# Side-chain swaps in a nanobody against a DUF4878 protein

The target is a DUF4878 domain-containing protein from Carbonactinospora thermoautotrophica.

Target sequence: MFRGGRQAVTLAVCGLAVAACGGAPGEAKGEKGVRDAVTAFARALVDDDPKAACDQLTDNAKRNAMATFHADTCEKAMERLAASLHDSTRKQAEDVPIAQVKIDGGNASVVFATKFIGEQDFDLKRVDGRWLLDDID

Starting nanobody, numbered sequentially along the chain: DVQLVESGGGLVQPGGSLRLSCAASESYFPGKSAAWYRQGPGEQRELVAVITSDGYTKYADSVKGRFTISRDNAKNMVYLLMSNLRPEDTAVYYCNRGSRGPWGQGTQVTVSS

This is the structural model for those sequences.
Amino acid sequence: MFRGGRQAVTLAVCGLAVAACGGAPGEAKGEKGVRDAVTAFARALVDDDPKAACDQLTDNAKRNAMATFHADTCEKAMERLAASLHDSTRKQAEDVPIAQVKIDGGNASVVFATKFIGEQDFDLKRVDGRWLLDDID
Amino acid sequence: DVQLVESGGGLVQPGGSLRLSCAASESYFPGKSAAWYRQGPGEQRELVAVITSDGYTKYADSVKGRFTISRDNAKNMVYLLMSNLRPEDTAVYYCNRGSRGPWGQGTQVTVSS
């Protein structure tokens, strides 16, 4: 199995325990996909998994995070973000306080019941069949 | 699976210093963030300091300016230099990666006059 053409993009076949190719967070189209993307990002930060956190970001969000944290890779930026979280925010990541999800075509926003990572909301975009976080400032 | 061994604790007077060490079985810390936590009597475990894989550090407000976290990736070791110790620093200190277990036995620090 491989990915080189348009037909290969329609099917991702991976081992169960090694990869989440068919179950990547954010693949569901509706609100579930948006919630899954935000939740996966939050959990990756507190689980010390910066690679998984970066996998949930658009290229724009990666560049912004790298600039904000003065890091030369997204993974280093995510480590620094995680290191900057207060204990209360770390506990919130176990049950992210999403109050509302709004979807408009390929754009979405999540409004939090209480500020999460210092923000009242996150913006997402649907990119290549996945909801990704595009603005988390 | 991984075994974490904290050491370097003890009884010290206010204003004193201690250096804690954390050893982990094999490649537990290289490439990952490492952290020190503490748990006082009847309290929840709280984050004290974090050091990223490339050396960026962050401290709880209560210890900022008094504690220094460091790491030696070649030795798979993490350290906490504690200076100007206060009675409220009395706790069992634990090391780990990020915010999750497994946990070692910890090392007791007691600051008492």
């Amino acid at each position: 199995m491989f990915r080189g053409g348009r037909q290969a993009v329609t099917l991702a076949v991976c081992g169960l325990a090694v990869a989440a190719c068919g179950g990547a967070p954010g693949e569901a189209k509706g609100e579930k996909g948006v919630r899954d993307a935000v939740t996966a990002f939050a959990r990756a930060l507190v689980d010390d998994d910066p690679k998984a956190a970066c996998d949930q970001l658009t290229d724009n969000a990666k560049r912004n995070a790298m600039a904000t944290f003065h890091a030369d890779t997204c993974e280093k930026a995510m480590e620094r973000l995680a290191a900057s979280l207060h204990d209360s925010t770390r506990k919130q990541a176990e049950d992210v306080p999403i109050a509302q999800v709004k979807i408009d075509g390929g754009n979405a926003s999540v409004v939090f019941a209480t500020k999460f990572i210092g923000e009242q909301d996150f913006d997402l975009k649907r990119v290549d069949g996945r909801w990704l976080l595009d603005d988390i400032d | 699976d991984v075994q974490l061994v904290e050491s370097g604790g003890g009884l010290v007077q206010p204003g004193g210093s201690l250096r804690l060490s954390c050893a982990a079985s094999e490649s537990y810390f290289p490439g990952k963030s490492a952290a020190w936590y503490r748990q006082g009597p009847g309290e929840q475990r709280e984050l004290v300091a974090v050091i990223t894989s490339d050396g960026y550090t962050k401290y709880a407000d209560s210890v900022k300016g008094r504690f220094t976290i460091s790491r030696d990736n070649a030795k798979n070791m993490v350290y906490l230099l504690m200076s100007n110790l206060r009675p409220e620093d009395t706790a069992v200190y634990y090391c780990n990666r990020g915010s999750r277990g497994p946990w070692g036995q910890g090392t007791q620090v007691t600051v008492s006059s």

Every structure and every effect on binding described here comes from computation, not from experiment.

## Round 1: S33Y/Y56G/G98D

Following S33Y/Y56G/G98D, how does the binder's predicted binding compare with that of its parent, the best design so far and here the starting nanobody?

Result: It is predicted to bind worse, and the parent stays.

In the parent, S33 in CDR1 grazes the target's D48 and E79, Y56 in CDR2 rests against the target's R80, and G98 in CDR3 makes no lasting contact. The variant cannot be placed reliably on the target, so its new contacts are unknown. Glycine removes the ring that lies against R80, and aspartate brings negative charge toward an acidic patch. Either could hurt, as could the bulk at 33.

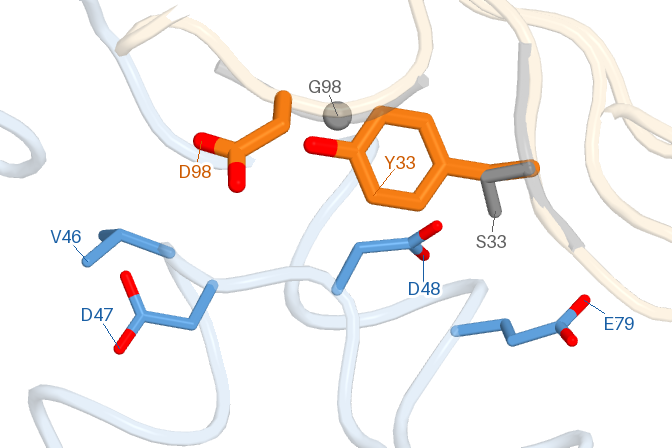
S33Y and G98D near the target's V46, D47, D48 and E79, with old side chains in gray, new ones in orange and target residues in blue. Here and below, any dashes link polar atoms that lie close in one sampled model; the text follows the consensus of the predictions, so the two can differ.

## Round 2: T52A/Y56T

True or false: T52A/Y56T would boost the binder's predicted affinity for the target.

Result: False; predicted affinity goes down, and neither swap is kept.

Both positions lie in CDR2, facing a target helix. T52 sits against that helix's E79 and R80, and Y56 also leans on R80. Both replacements are smaller, and no dependable binding arrangement emerges. Reduced coverage of the helix is a plausible cause, though the two swaps cannot be judged separately.

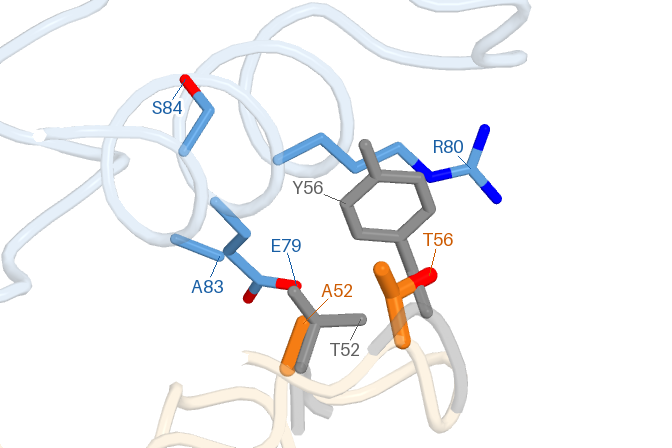
T52A and Y56T beside the target's E79, R80, A83 and S84.

## Round 3: S33R/S99K

Suppose someone swaps in S33R/S99K. Would that be an upgrade for predicted binding?

Result: No, the model makes it a downgrade, and the parent stands.

The binder's S33 lightly touches the target's D48 and E79, while S99 in CDR3 brushes the target's V46 and R90. Positive charge looks attractive near those acids, yet the variant's position on the target is uncertain. Long side chains may not fit where the serines do, and a lysine at 99 could be repelled by R90.

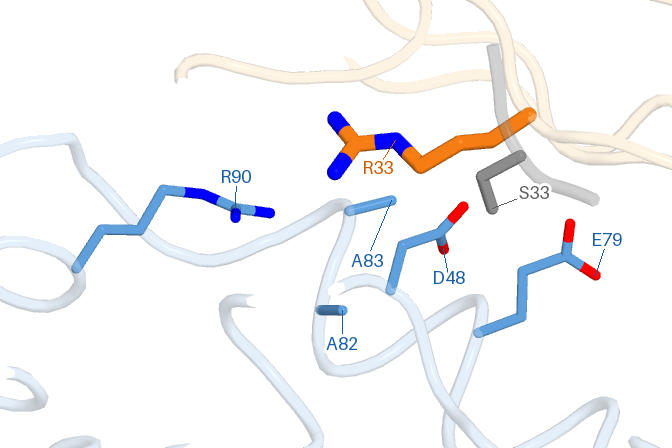
S33R among the target's D48, E79, A82, A83 and R90.

## Round 4: S33Y/T52I/R97P

Is S33Y/T52I/R97P a good idea or a bad idea for predicted binding?

Result: A bad idea; predicted binding drops, so the parent is unchanged.

Tyrosine again replaces the binder's small S33 near the target's D48 and E79. Isoleucine removes the hydroxyl of T52 beside the target's E79 and R80. Proline replaces R97, which only skims the target's D48, and could constrain the base of CDR3. With three swaps and no trustworthy model of the complex, the cause remains open.

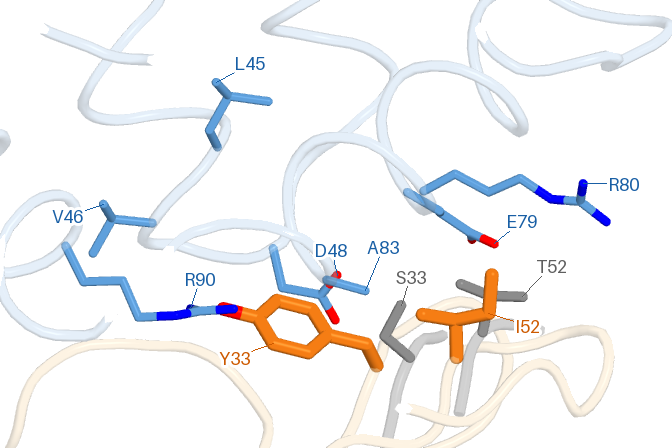
S33Y and T52I with target residues including D48, E79, R80 and A83.

## Round 5: D54W

Is D54W likely to strengthen binding in the model?

Result: No, it is predicted to weaken it, and D54 stays.

The binder's D54, in CDR2, forms a salt bridge with the target's R80 and lies against K76, though it also sits near the like-charged E79. Tryptophan removes both the attraction and the repulsion while adding a large ring, and the variant finds no convincing placement. The lost bridge, the added bulk or both could be responsible.

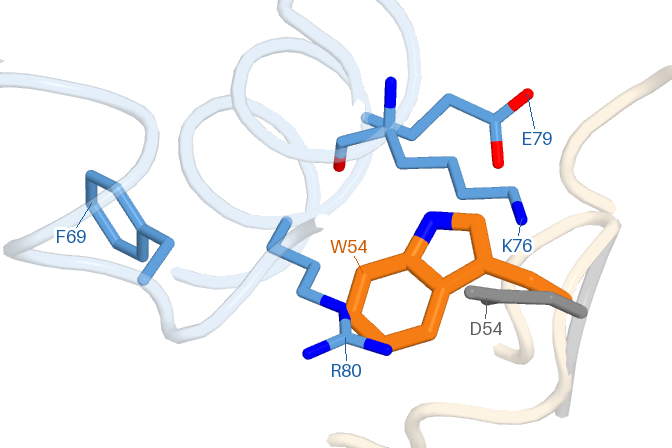
D54W near the target's F69, K76, E79 and R80.

## Round 6: Y56S/K58F

Does Y56S/K58F damage predicted binding to the target?

Result: It does; predicted binding suffers, and the pair is dropped.

In the parent's CDR2, Y56 covers the target's R80, and K58 reaches A83 and S84 farther along the same helix. Serine gives up the broad aromatic face, while phenylalanine replaces a flexible, charged chain with a rigid ring. The model cannot position this variant with confidence, so there is no sign that a ring at 58 makes up for losing one at 56.

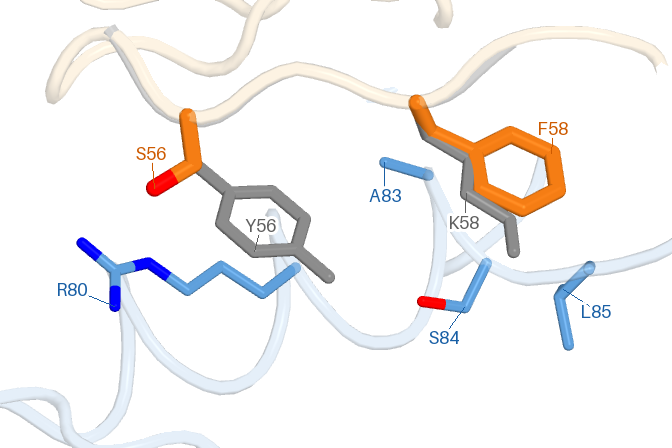
Y56S and K58F beside the target's R80, A83, S84 and L85.

## Round 7: D54S

Following D54S, how does the binder compare with the parent in predicted binding?

Result: It is predicted to bind worse, and the parent is retained.

Serine is small and polar, but it cannot reproduce the salt bridge from the binder's D54 to the target's R80. Once more the binding arrangement is unresolved. Since a small and a large neutral residue each lose as single swaps, the missing charge is a likelier explanation than crowding. The attraction to R80 seems to outweigh any repulsion from the target's E79.

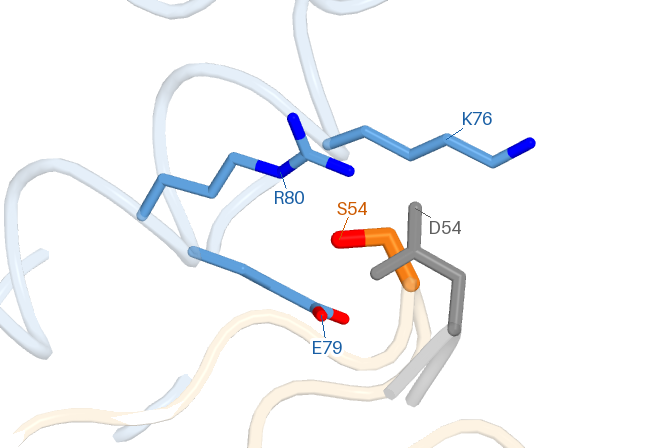
D54S with the target's K76, E79 and R80.

## Round 8: R97Y/G98R

True or false: R97Y/G98R would raise the binder's predicted affinity.

Result: True, predicted affinity goes up, and this variant becomes the parent.

The binder's R97 makes only a glancing contact with the target's D48, and Y97 has no persistent partner. Position 98 changes more. Where glycine has no lasting contact, arginine forms a salt bridge with the target's D87 and a hydrogen bond to the backbone of L85. It also lies against the target's R90, despite their like charges, and hydrogen-bonds to it through its own backbone.

Elsewhere in the binder, S33 gains a backbone hydrogen bond to the target's D48, and R100 moves its salt bridge from the target's D47 to D87. The contacts point to position 98 as the source of the gain, but this round does not isolate it.

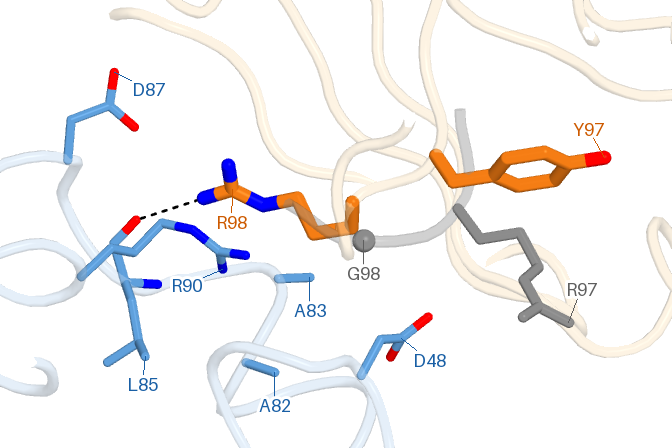
R97Y and G98R with the target's D48, A82, A83, L85, D87 and R90.

## Round 9: S33I/T52I/Y56F

Suppose the new parent receives S33I/T52I/Y56F. Would predicted binding get an upgrade?

Result: No, the prediction is a large downgrade, and none of the swaps carries forward.

The binder's S33 now hydrogen-bonds to the target's D48 and E79 through its backbone, and to E79 through its side chain as well. T52 still meets the target's E79 and R80, and Y56 meets R80. Each swap removes a hydroxyl, and the variant has no reliable fit. A greasier surface may suit this charged patch poorly, and isoleucine cannot supply the side-chain bond from 33.

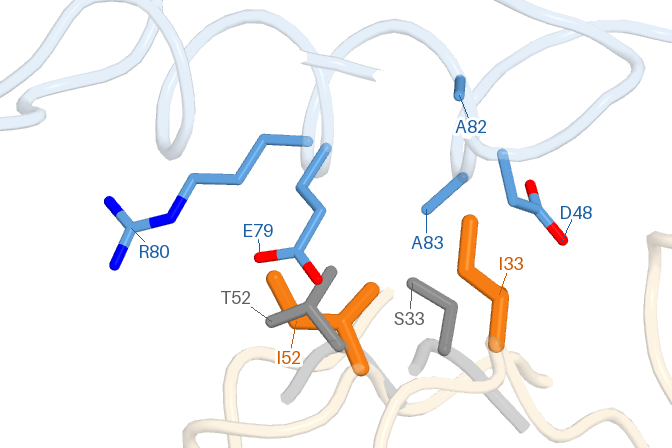
S33I and T52I near the target's D48, E79, R80, A82 and A83.

## Round 10: R98I

How about R98I: a good idea or a bad one for predicted binding?

Result: A good idea; predicted affinity rises, and the variant is the new parent.

Isoleucine gives up the arginine's salt bridge with the target's D87 and its hydrogen bond to L85. It keeps the backbone hydrogen bond to the target's R90 and nestles against D48 and A82. It also removes a positive charge from beside R90.

This single swap shows that the modelled gain needs no charge at 98. Both arginine and isoleucine offer surface that glycine lacks, and isoleucine probably does better because it fills the space without the repulsion.

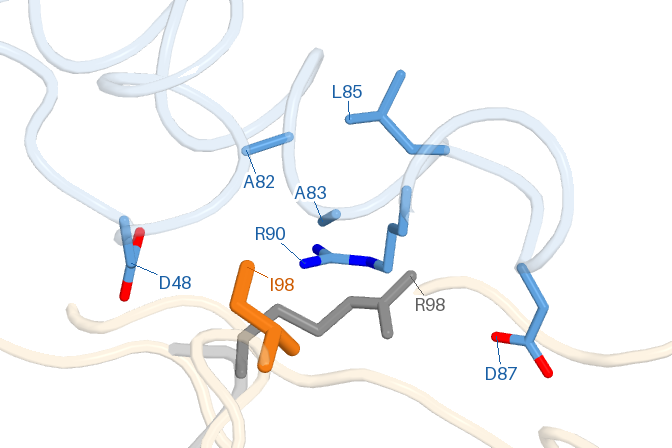
R98I among the target's D48, A82, A83, L85, D87 and R90.

## Round 11: G31S/D54T

Is G31S/D54T likely to strengthen modelled binding?

Result: No, it is predicted to weaken it greatly, so the parent stays.

The binder's G31, in CDR1, just reaches the target's E79, and serine adds a side chain that may restrict the loop. Threonine at 54 removes the charge that pairs with the target's R80. No credible complex results. The loss agrees with the single swaps at 54, although G31S may contribute.

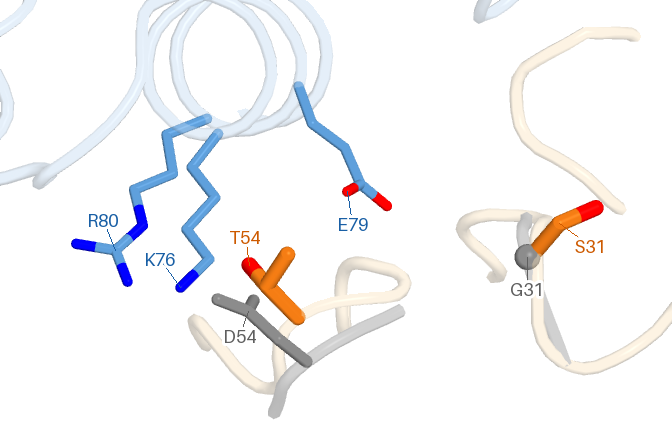
G31S and D54T near the target's K76, E79 and R80.

## Round 12: S53W/D54S/S99T

Assess whether S53W/D54S/S99T damages predicted binding.

Result: It does; predicted binding suffers badly, and the parent is kept.

The binder's S53, in CDR2, holds the target's E79 with both backbone and side-chain hydrogen bonds, a close fit that tryptophan is unlikely to preserve. S99 rests against the target's D47, and threonine adds a methyl group there. The variant cannot be located on the target with any certainty. Because D54S already loses by itself in round 7, the other two swaps cannot be blamed individually.

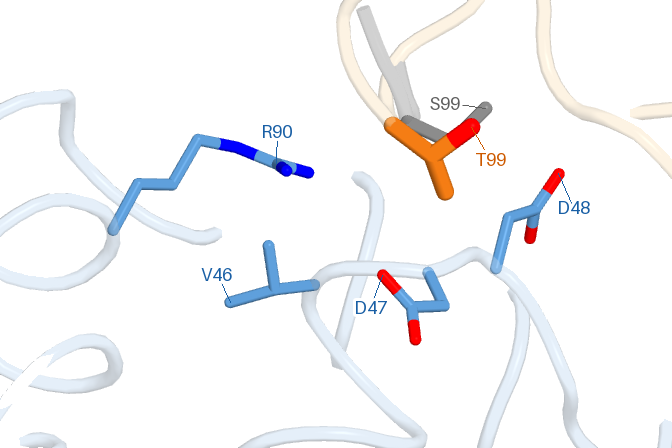
S99T beside the target's V46, D47, D48 and R90.

## Round 13: G31A/Y56K

Following G31A/Y56K, how does predicted binding compare with the parent's?

Result: It is predicted to be far worse, and both swaps are discarded.

Alanine adds a methyl group at the binder's G31, which has only a faint contact with the target's E79. Lysine replaces the Y56 ring with a positive charge next to the target's R80. Repulsion there is a reasonable suspect, but without a well-defined complex, a change in CDR1 shape cannot be excluded.

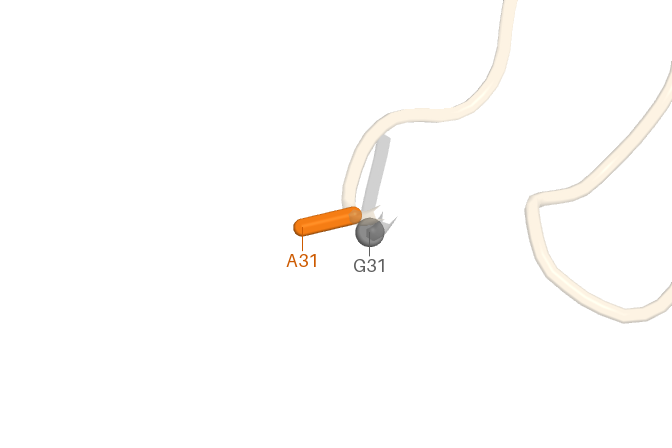
G31A, with no target residue close enough to be drawn.

## Round 14: K32N/D54Y/K58H

True or false: K32N/D54Y/K58H would boost predicted affinity.

Result: False; predicted affinity falls sharply, and the parent remains.

In the parent, K32 in CDR1 grazes the target's D48 and E79, D54 pairs with R80, and K58 skims S84. The variant is modelled in a different pose. Its N32 has no stable partner. Y54 lies against the target's N107, A108 and D123 and hydrogen-bonds to the backbone of L124, while H58 contacts the target's V111 and hydrogen-bonds to Q100. These new contacts belong to another site and evidently do not make up for the old ones.

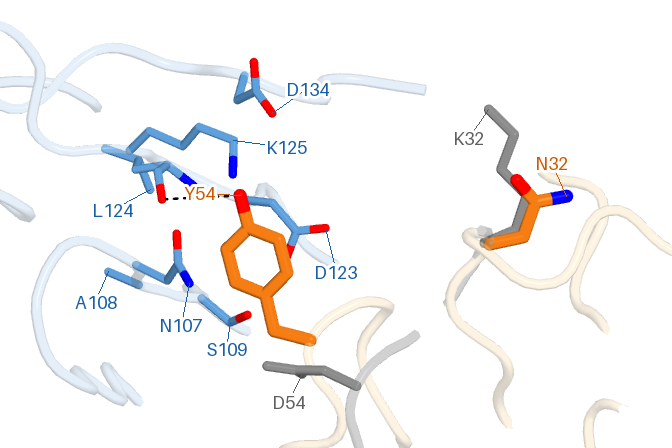
K32N and D54Y with target residues including N107, A108, D123 and L124, the parent being laid onto the variant's pose.

## Round 15: Y56W/K58R/Y97R

Suppose someone swaps in Y56W/K58R/Y97R. Would that be a predicted upgrade?

Result: Yes, a predicted upgrade, and all three swaps are kept.

The binder's W56 lies against the target's R80 as tyrosine does, but offers a larger aromatic face, a natural partner for arginine. R58 settles against the target's S84, which lysine only skims. Position 97 returns to its starting arginine and, like the tyrosine, holds no steady contact. Fuller coverage of the helix may explain the gain, though no swap is tested alone.

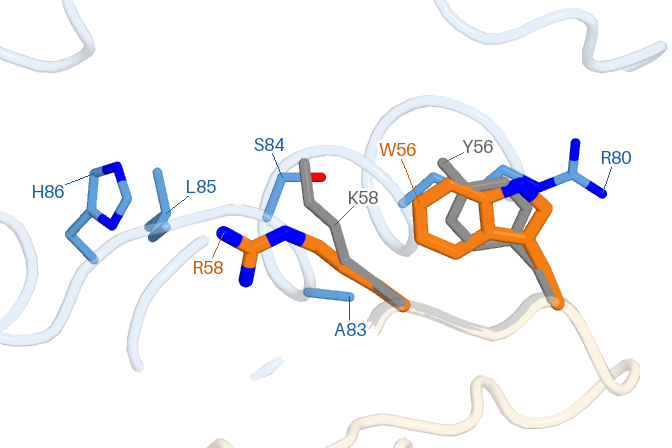
Y56W and K58R beside the target's R80, A83, S84, L85 and H86.

## The best design

The round 15 variant is the best overall. It differs from the start by Y56W/K58R/G98I and is predicted to bind far better, with moderate confidence in the modelled interface.

Final sequence: DVQLVESGGGLVQPGGSLRLSCAASESYFPGKSAAWYRQGPGEQRELVAVITSDGWTRYADSVKGRFTISRDNAKNMVYLLMSNLRPEDTAVYYCNRISRGPWGQGTQVTVSS

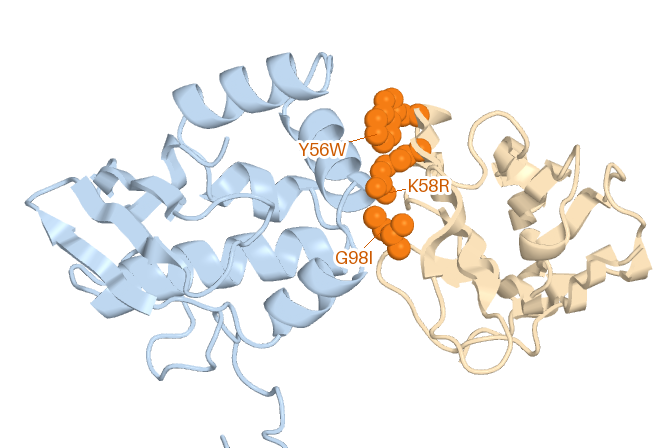
The final complex, with the target in pale blue, the binder in pale orange and the side chains that differ from the start as orange spheres.

## What this target wants from a binder

The predictions favor a binder whose CDR2 follows the target helix from E79 to S84. The best-supported requirement is the acidic D54, paired with the target's R80. Around it, the favored design has small hydroxyl-bearing residues at 33, 52 and 53 by the target's E79, V50 against A83, a large aromatic at 56 against R80, and a long basic chain at 58 against S84. These preferences are less certain, since they rest on modelled contacts and combined swaps.

In CDR3, the predictions favor a hydrophobic side chain at 98, with isoleucine fitting against the target's D48 and A82 while its backbone bonds to R90. The binder's S99 meets the target's D47, and R100 supplies the salt bridge to D87. Position 97 appears to contribute little direct contact.

Above all, the predictions argue against neutralizing position 54. More tentatively, they disfavor enlarging 31, 33 or 53, replacing T52, and putting a small or positively charged residue at 56.